Side-chain swaps in a minibinder against ribonuclease H

A tryptophan, set in a helix among tyrosines and aliphatic residues, marked the site on ribonuclease H from Araneus ventricosus against which a 64-residue, two-helix minibinder was modelled. All structures and changes in binding described here came from computation, not from experiment.

Target sequence: MGRSDEHNNIVDSVALDTNVNIKNIASDIKFLSFPEQITNADFEVYTDGSRMEDETGFSVCTFQNNQNIDNFLYKLKSHNSVFQAEMAAIRHAANWAAKNNYKINIHTDSLSSIMALKSAHSRSQFVNNSKQDLYLAKNLVGLSWVKAHVGIPGNEWADQQAKQAICSGEELDIPAPRSYLNRKVKAYIIHAWTEYWNRYNSASGIRVRGFIGSVCPKFLVHNKILIFFLSGHGPFPQYLHRFKKLNSPLCVCGQVGDADHYTFFCSLTKNYHLTKPADAHKRAWFSNLLNNKQAIGKMSESFRVSFELCETLTRSGDP

Starting binder: DDEEEEDEKKLKSFENALVDKILEKSKAKSEEERELVKKELEKINSELLKFMKNTLFPRLEDYY

The two are predicted to dock like this:
């Protein structure tokens, strides 16, 4: 299995939303403004997006004289976000108004969509295309926020229709958002790390897996003392003997000098001992150790003692 | 600590580099452009694996 094959599997063959250069966006589109409401609107339009499990849909529901006239239902792909559904609904309403020269008031419970449309800083091609469509309809469209789930009839209807769109809406292709790509890249990195971790079957690898059950960012252990303890590789007679830096694996106390010895048992580190966990509790014990500065400090003192003793043994044993 | 923060920043840098290059690949309009971006992706992935081996795993296996 080659390296190129691994990175080619990060994202399925899915069209991706792209970045725009903010400098290339026309000022009128970048600094888009629109009223909350316009007078004498032909329609009040309620929009909503909904996501259930891995399925996403949106609705555009038109009202006249407080009666529902039409409902436009669309189904998106599993890689799309609810934000995209909410924005697409607003975009659809604006396009509908522009095509028919209707004056409309758009009502959405998506504050994030309104904020994105008002922002001059979005680099998303999808968002900037939506802003362009709103700009082309600016003299026809009011856009207001409504509070979700407080019984506003048009908003409640649009919510129900967005859920229905998941089942029966017309399919619509919208490129996958940056958040989808970020999630896939993170999963790829964790997977590559896990594959390497699982193939590493040295004695120290077996020891480390006794204390760490899975690969995740919180176990990126950079503390030198914790690395010495986890690996058994440090200023310890057993380790130095294995690499021929000492003639014996024994501590001056007479017992094998490994990380466990100095951390839990050695008479010369008695003031710094930690309580050794039972085998069944090693992983929980180590997870708690990561956040226990006092315990790490004791371990550091134990390993300082071991370091000093190893220096003495090296000088006396090595001509 | 400061070293932990630097390594977390390095991991984030790899994430961002991969994202940027995957986006470049999706925008490529010729086979020549796609192949060039593919080589850059391979380089980023090779550097990531080297980082994992030399910084995180060798510390656990061969530290001294």
């Amino acid at each position: 299995m080659g390296r190129s094959d691994e990175h080619n599997n990060i994202v399925d063959s899915v069209a991706l939303d792209t970045n725009v250069n903010i400098k290339n966006i026309a000022s009128d589109i970048k600094f888009l403004s629109f009223p909350e409401q316009i007078t004498n609107a032909d329609f009040e339009v309620y929009t909503d997006g909904s996501r259930m499990e891995d399925e996403t849909g949106f609705s555009v529901c038109t009202f006249q004289n407080n009666q529902n006239i039409d409902n436009f239902l669309y189904k998106l792909k599993s890689h799309n976000s609810v934000f995209q559904a909410e924005m697409a609904a607003i975009r659809h309403a604006a396009n509908w108004a522009a095509k028919n020269n209707y004056k409309i008031n758009i009502h959405t419970d998506s504050l994030s969509s309104i904020m994105a449309l008002k922002s001059a800083h979005s680099r998303s091609q999808f968002v900037n295309n939506s802003k362009q469509d709103l700009y082309l309809a600016k003299n026809l469209v009011g856009l207001s926020w409504v509070k979700a789930h407080v019984g506003i009839p048009g908003n409640e209807w649009a919510d129900q229709q967005a859920k229905q769109a998941i089942c029966s809406g017309e399919e619509l292709d919208i490129p996958a958002p940056r958040s989808y790509l970020n999630r896939k890249v993170k999963a790829y990195i964790i997977h590559a790390w896990t594959e390497y971790w699982n193939r590493y079957n040295s004695a120290s690898g077996i020891r480390v897996r006794g204390f760490i059950g899975s690969v995740c960012p919180k176990f990126l252990v950079h503390n030198k003392i914790l690395i010495f303890f986890l690996s058994g590789h440090g200023p310890f007679p057993q380790y130095l003997h294995r690499f021929k830096k000492l003639n014996s694996p024994l501590c001056v106390c007479g017992q094998v000098g490994d990380a466990d010895h100095y951390t839990f048992f050695c008479s010369l580190t008695k003031n710094y001992h930690l309580t050794k966990p039972a085998d069944a509790h090693k992983r929980a014990w180590f997870s708690n150790l990561l956040n226990n500065k006092q315990a790490i400090g004791k371990m550091s003192e134990s390993f300082r003692v071991s370091f000093e003793l190893c220096e003495t043994l090296t000088r006396s044993g090595d001509p | 600590d400061d070293e932990e923060e630097e390594d977390e920043k390095k991991l984030k840098s790899f994430e961002n580099a991969l994202v940027d290059k995957i986006l470049e690949k999706s925008k490529a309009k010729s086979e020549e452009e796609r192949e060039l971006v593919k080589k850059e992706l391979e380089k980023i992935n090779s550097e990531l694996l080297k980082f994992m081996k030399n910084t995180l795993f060798p510390r656990l296996e061969d530290y001294y």

That tryptophan was target Trp193, initially contacted by the binder's second helix, while the first helix ran along target Leu181, Val185 and Ile189. Each step made one or two swaps in the parent, the best binder up to that point, and was compared with it.

Step 1. E42F replaced a second-helix glutamate that lay against target Ser4 and His7. The variant was predicted to engage the target about as strongly as the parent did, and was not kept. Phe42 touched only Ser4, and binder Asp20 gained a salt bridge to target Arg178. This polar stretch probably offered a ring little to bury.

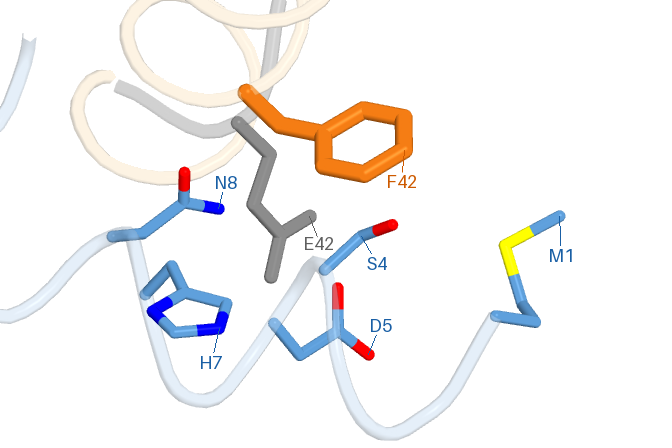
E42F near target Ser4 and His7, with the old side chain in gray, the new one in orange and target residues in blue. Throughout, dashed lines are the polar contacts of just the one model drawn; the discussion ignores those that don't recur across predictions.

Step 2. E15F changed a first-helix glutamate resting on target Lys186 and Ile189, and Y64F changed the terminal tyrosine, which met target Leu240 and Lys245. According to the prediction, the pair made the binder worse at holding the target, and it was dropped. No reliable pose emerged. Both swaps removed polar groups near lysines, but neither could be blamed individually.

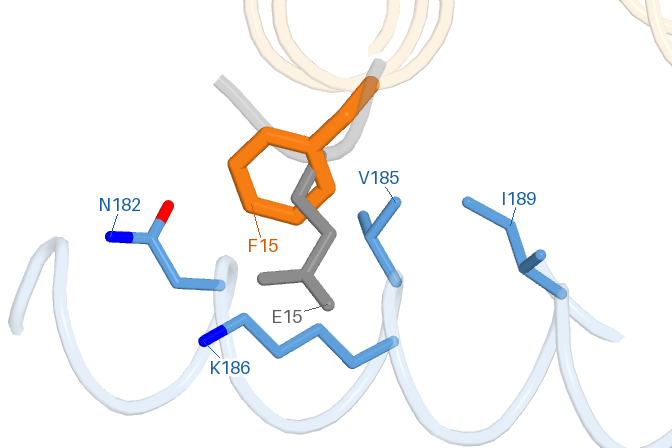
E15F with target Asn182, Val185, Lys186 and Ile189.

Step 3. K38R exchanged a second-helix lysine that only grazed target Asn8. The swap left predicted binding essentially as it was, and the parent stood. Arg38 lay more fully against Asn8, and binder Leu23 reached target Arg178. With its charge conserved, this peripheral position apparently mattered little.

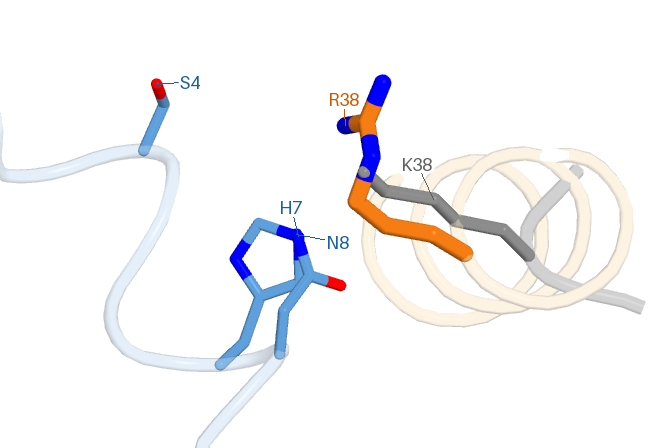
K38R with target Ser4, His7 and Asn8.

Step 4. E4Q and L11V altered the first helix, where Glu4 leaned on target His222 and Leu11 brushed target Trp193. Predicted binding was largely unaffected, and neither was retained. Gln4 hydrogen-bonded to the backbone of target Leu220, and Val11 packed against that same residue, suggesting an even trade of contacts.

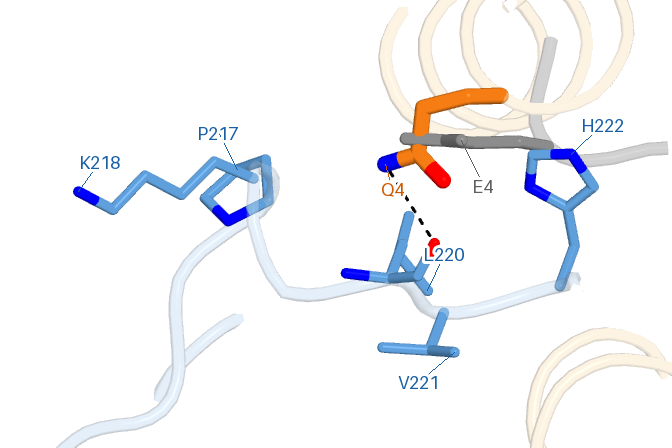
E4Q with target Leu220, Val221 and His222.

Step 5. E8W and I22A also fell in the first helix. Glu8 had scarcely reached target Leu220, whereas Ile22 sat against target Ile10 and Leu181. The variant was predicted to engage the target far less strongly than the parent did, and was discarded. It could not be placed with confidence. Alanine may have left a gap between two hydrophobic residues, although the bulky tryptophan could also have been responsible.

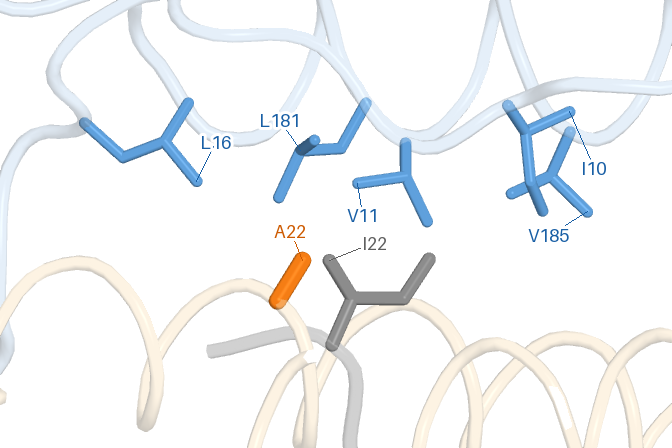
I22A with target Ile10, Leu181 and Val185.

Step 6. L41F and M52F put rings into the second helix, where Leu41 had contacted target His7 and Met52 had covered target Ala192 and Trp193. In the model, the pair made the binder better at holding the target, and this variant became the parent. Phe41 met target Tyr188, and Phe52 met target Trp193 and Tyr196. The salt bridge from binder Asp20 to target Arg178 appeared, while binder Glu15 left target Lys186 and Ile189. Packing between aromatic rings plausibly helped, though the two swaps were not separated.

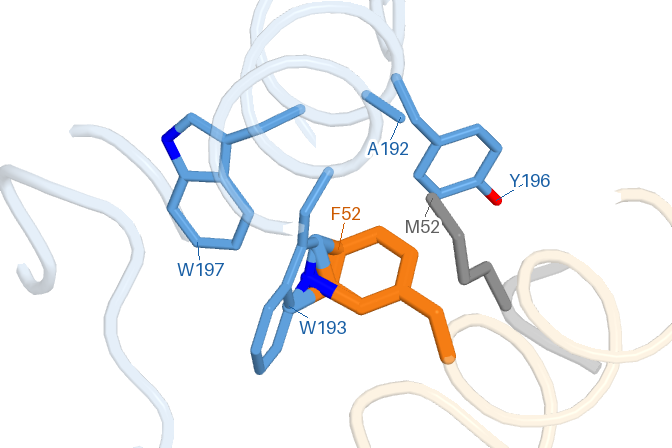
M52F with target Ala192, Trp193 and Tyr196.

Step 7. L49H replaced a second-helix leucine that touched the target's N-terminal Met1. The swap strengthened predicted binding and was carried forward. His49 made only glancing contact with target Ala192, which binder Phe52 now packed against. The benefit may have come indirectly, through the seating of Phe52, since the histidine's own contacts did not explain it.

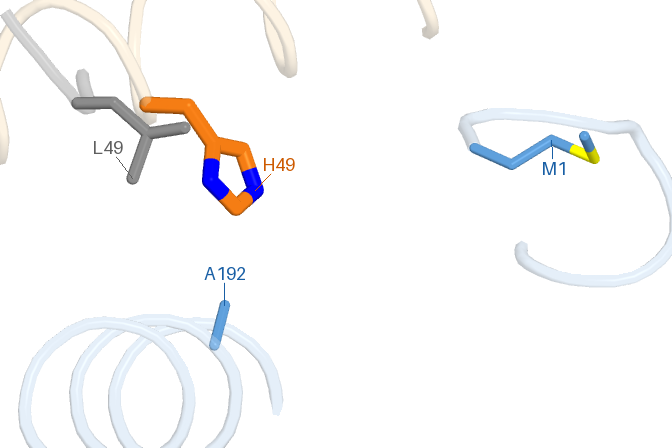
L49H with target Met1 and Ala192.

Step 8. E3T and E15S shortened two first-helix glutamates. Glu3 lay on target His222, and Glu15 now hydrogen-bonded to target Asn182. Predicted binding suffered greatly, and the parent was kept. Thr3 still contacted His222, but Ser15 only skimmed target Val185, Lys186 and Ile189. Binder Asn16 and Val19 also lost Asn182, and binder Leu48 lost Ile189. Serine was probably too short to maintain the polar link; this fitted a preference for glutamate in step 2, although both tests involved a second swap.

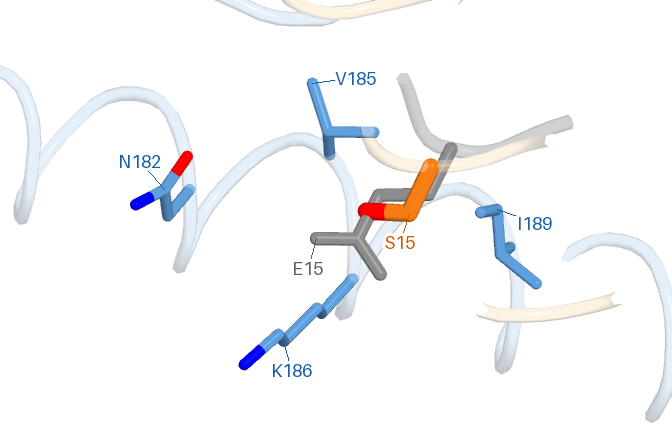
E15S with target Asn182, Val185, Lys186 and Ile189.

Step 9. N16H replaced a first-helix asparagine hydrogen-bonded to target Asn182, and K38R changed a lysine now resting on target Ser4. The variant was predicted to engage the target less strongly than the parent did, and was set aside. Arg38 stayed on Ser4, but His16 found no stable partner. Binder Glu15 lost its bond to Asn182, and binder Val19 and Asp20 lost target Arg178. As K38R alone had been neutral in an earlier parent, N16H was the likelier cause.

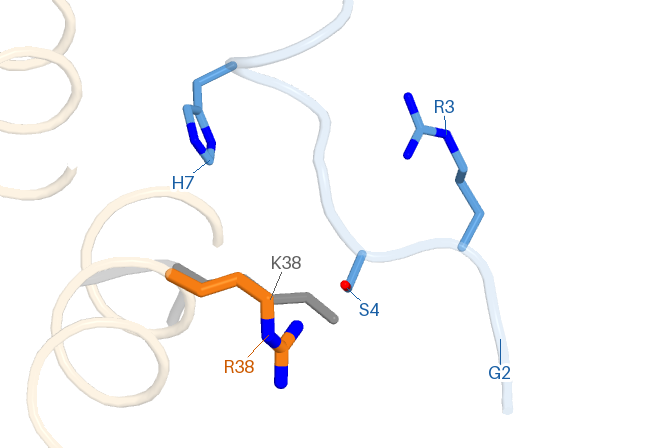
K38R with target Arg3, Ser4 and His7.

Step 10. D7Y replaced a first-helix aspartate that touched and hydrogen-bonded to target His222, and E42D shortened a glutamate that grazed target Arg3 and Ser4. According to the prediction, the binder was no better or worse at holding the target, so the parent remained. Tyr7 packed on His222 without the hydrogen bond, binder Glu4 lost that histidine, and Asp42 hardly reached Arg3. Binder Tyr64 gained a hydrogen bond to target Lys245. These small changes may have cancelled.

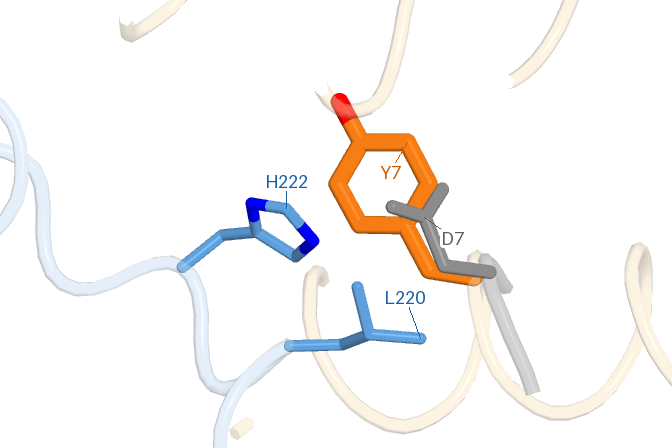
D7Y with target Leu220 and His222.

Step 11. V19A trimmed a first-helix valine touching target Arg178, Leu181, Asn182 and Val185. L60F enlarged a leucine at the end of the second helix that packed on target Val208 and Ser231, with backbone hydrogen bonds to target Tyr200 and Ser204. Together they strengthened predicted binding, and both entered the parent. Phe60 lost the Tyr200 bond but added target Phe219 and Leu230, as though filling a hydrophobic pocket more completely. Ala19 retained only Leu181, perhaps letting the helix settle, since binder Asn16 gained a backbone hydrogen bond to Arg178. Each swap's share was unresolved.

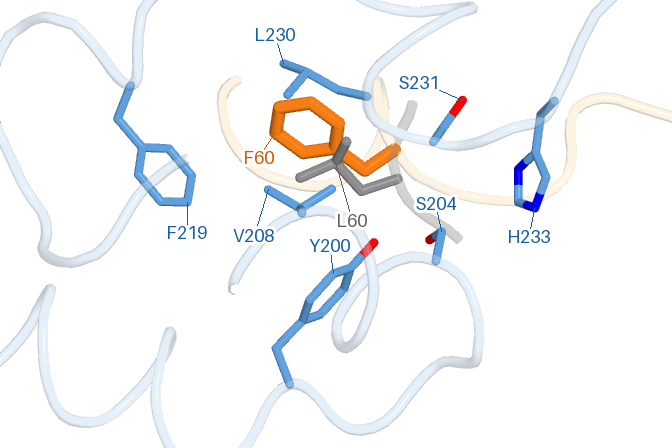
L60F with target Val208, Phe219, Leu230 and Ser231.

Step 12. K27R changed a first-helix lysine lying on target Thr18, and Y63K changed a tail residue with a backbone hydrogen bond to target Tyr239. Computed binding was about the same, and neither was adopted. Arg27 kept Thr18 and added a hydrogen bond to the backbone of target Asn19. Lys63 preserved the Tyr239 bond, as expected for a contact needing no particular side chain.

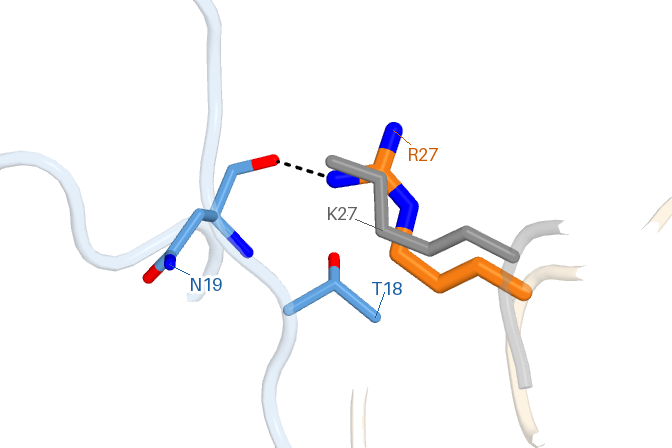
K27R with target Thr18 and Asn19.

Step 13. K25S removed a first-helix lysine that touched and hydrogen-bonded to target Asn8, alongside K38R, whose lysine now only brushed target Ser4. The variant was predicted to engage the target about as strongly as the parent did, and was not kept. Ser25 hydrogen-bonded to target His7, and Arg38 packed there too. One polar contact seemed able to substitute for another at this edge.

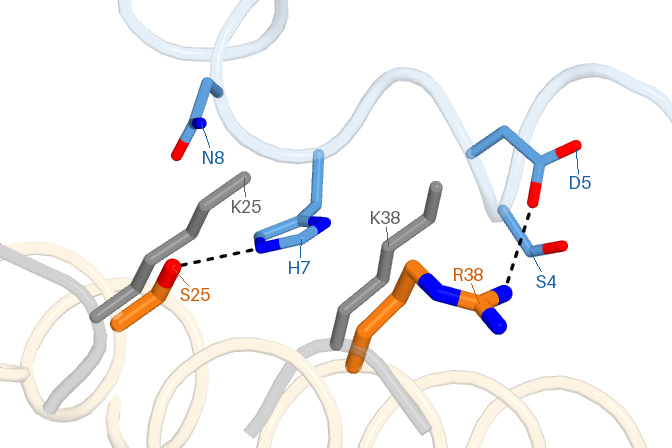
K25S and K38R with target Ser4, His7 and Asn8.

Step 14. L11Y enlarged a first-helix leucine on target Trp193, and F57L reduced a second-helix phenylalanine on target Tyr196, Trp197 and Tyr200. In the model, the pair left the binder's hold on the target roughly unchanged, and the parent stood. Tyr11 extended to target Ile189 and Pro217, while Leu57 lost Tyr200 and binder Asp7 lost its hydrogen bond to target His222. Packing gained in one place may have offset the losses elsewhere.

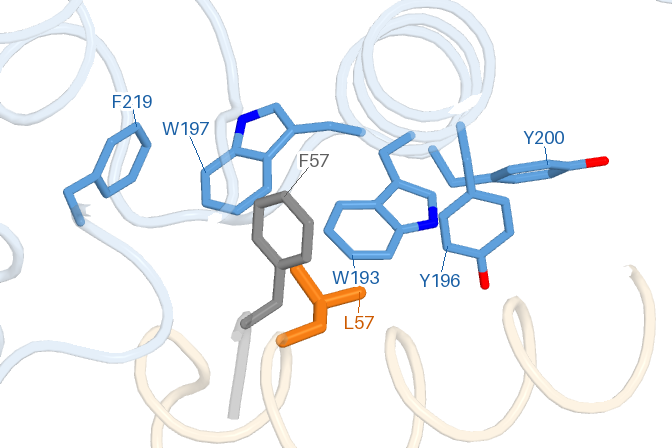
F57L with target Tyr196, Trp197 and Tyr200.

Step 15. A19T changed the alanine on target Leu181. E61N changed a tail glutamate that touched and hydrogen-bonded to target Tyr200, with a backbone bond to target His233. The pair weakened predicted binding and was dropped. Asn61 kept the packing and backbone bond but lost the hydrogen bond to Tyr200. Thr19 bonded to target Asn182, while binder Glu15 lost that partner and binder Asn16 lost target Arg178. A branched residue at 19, like the earlier valine, may have crowded these contacts, or asparagine may have been too short at 61.

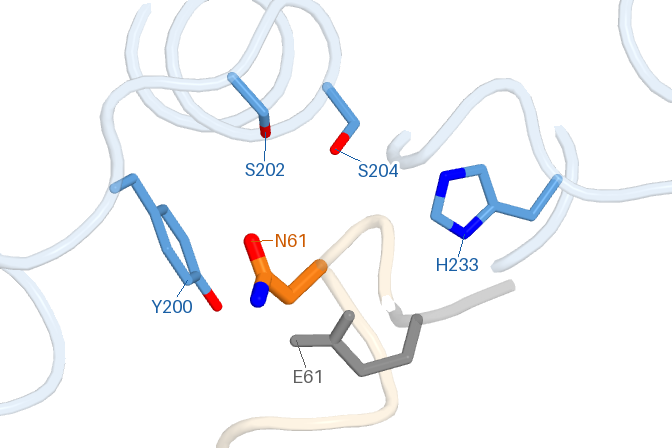
E61N with target Tyr200, Ser204 and His233.

The best design was the one from step 11, carrying V19A, L41F, L49H, M52F and L60F. It was predicted to bind far better than the starting binder, and its interface was modelled with confidence.

Final binder: DDEEEEDEKKLKSFENALADKILEKSKAKSEEERELVKKEFEKINSELHKFFKNTLFPRFEDYY

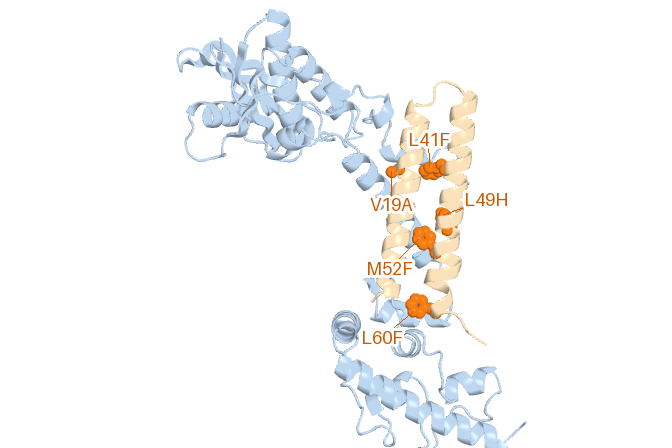
The final complex, with the target in pale blue, the binder in pale orange and side chains differing from the start as orange spheres.

Overall, the predictions favored a hydrophobic, largely aromatic face on the binder's second helix: Phe52 against target Ala192, Trp193 and Tyr196, Phe60 against target Val208, Phe219 and Leu230, and Phe41, which finally lay against target His7 and Ile10. Histidine was preferred to leucine at binder position 49, the only gain traced to a single swap. On the first helix, the favored design had a small residue at 19 and kept Ile22 against target Ile10 and Leu181.

The predictions also favored polar side chains of suitable reach: binder Glu15 and Asn16 for target Asn182, Asp20 for target Arg178, and Glu61 for target Tyr200. Binder positions 4, 7, 25, 27, 38, 42 and 63 accepted the swaps tried without clear gain. The changes to avoid, with the caveat that each was tested in a pair, were shrinking Ile22, shortening Glu61, placing threonine at 19 and, most consistently, disturbing the binder's hydrogen bonds to target Asn182.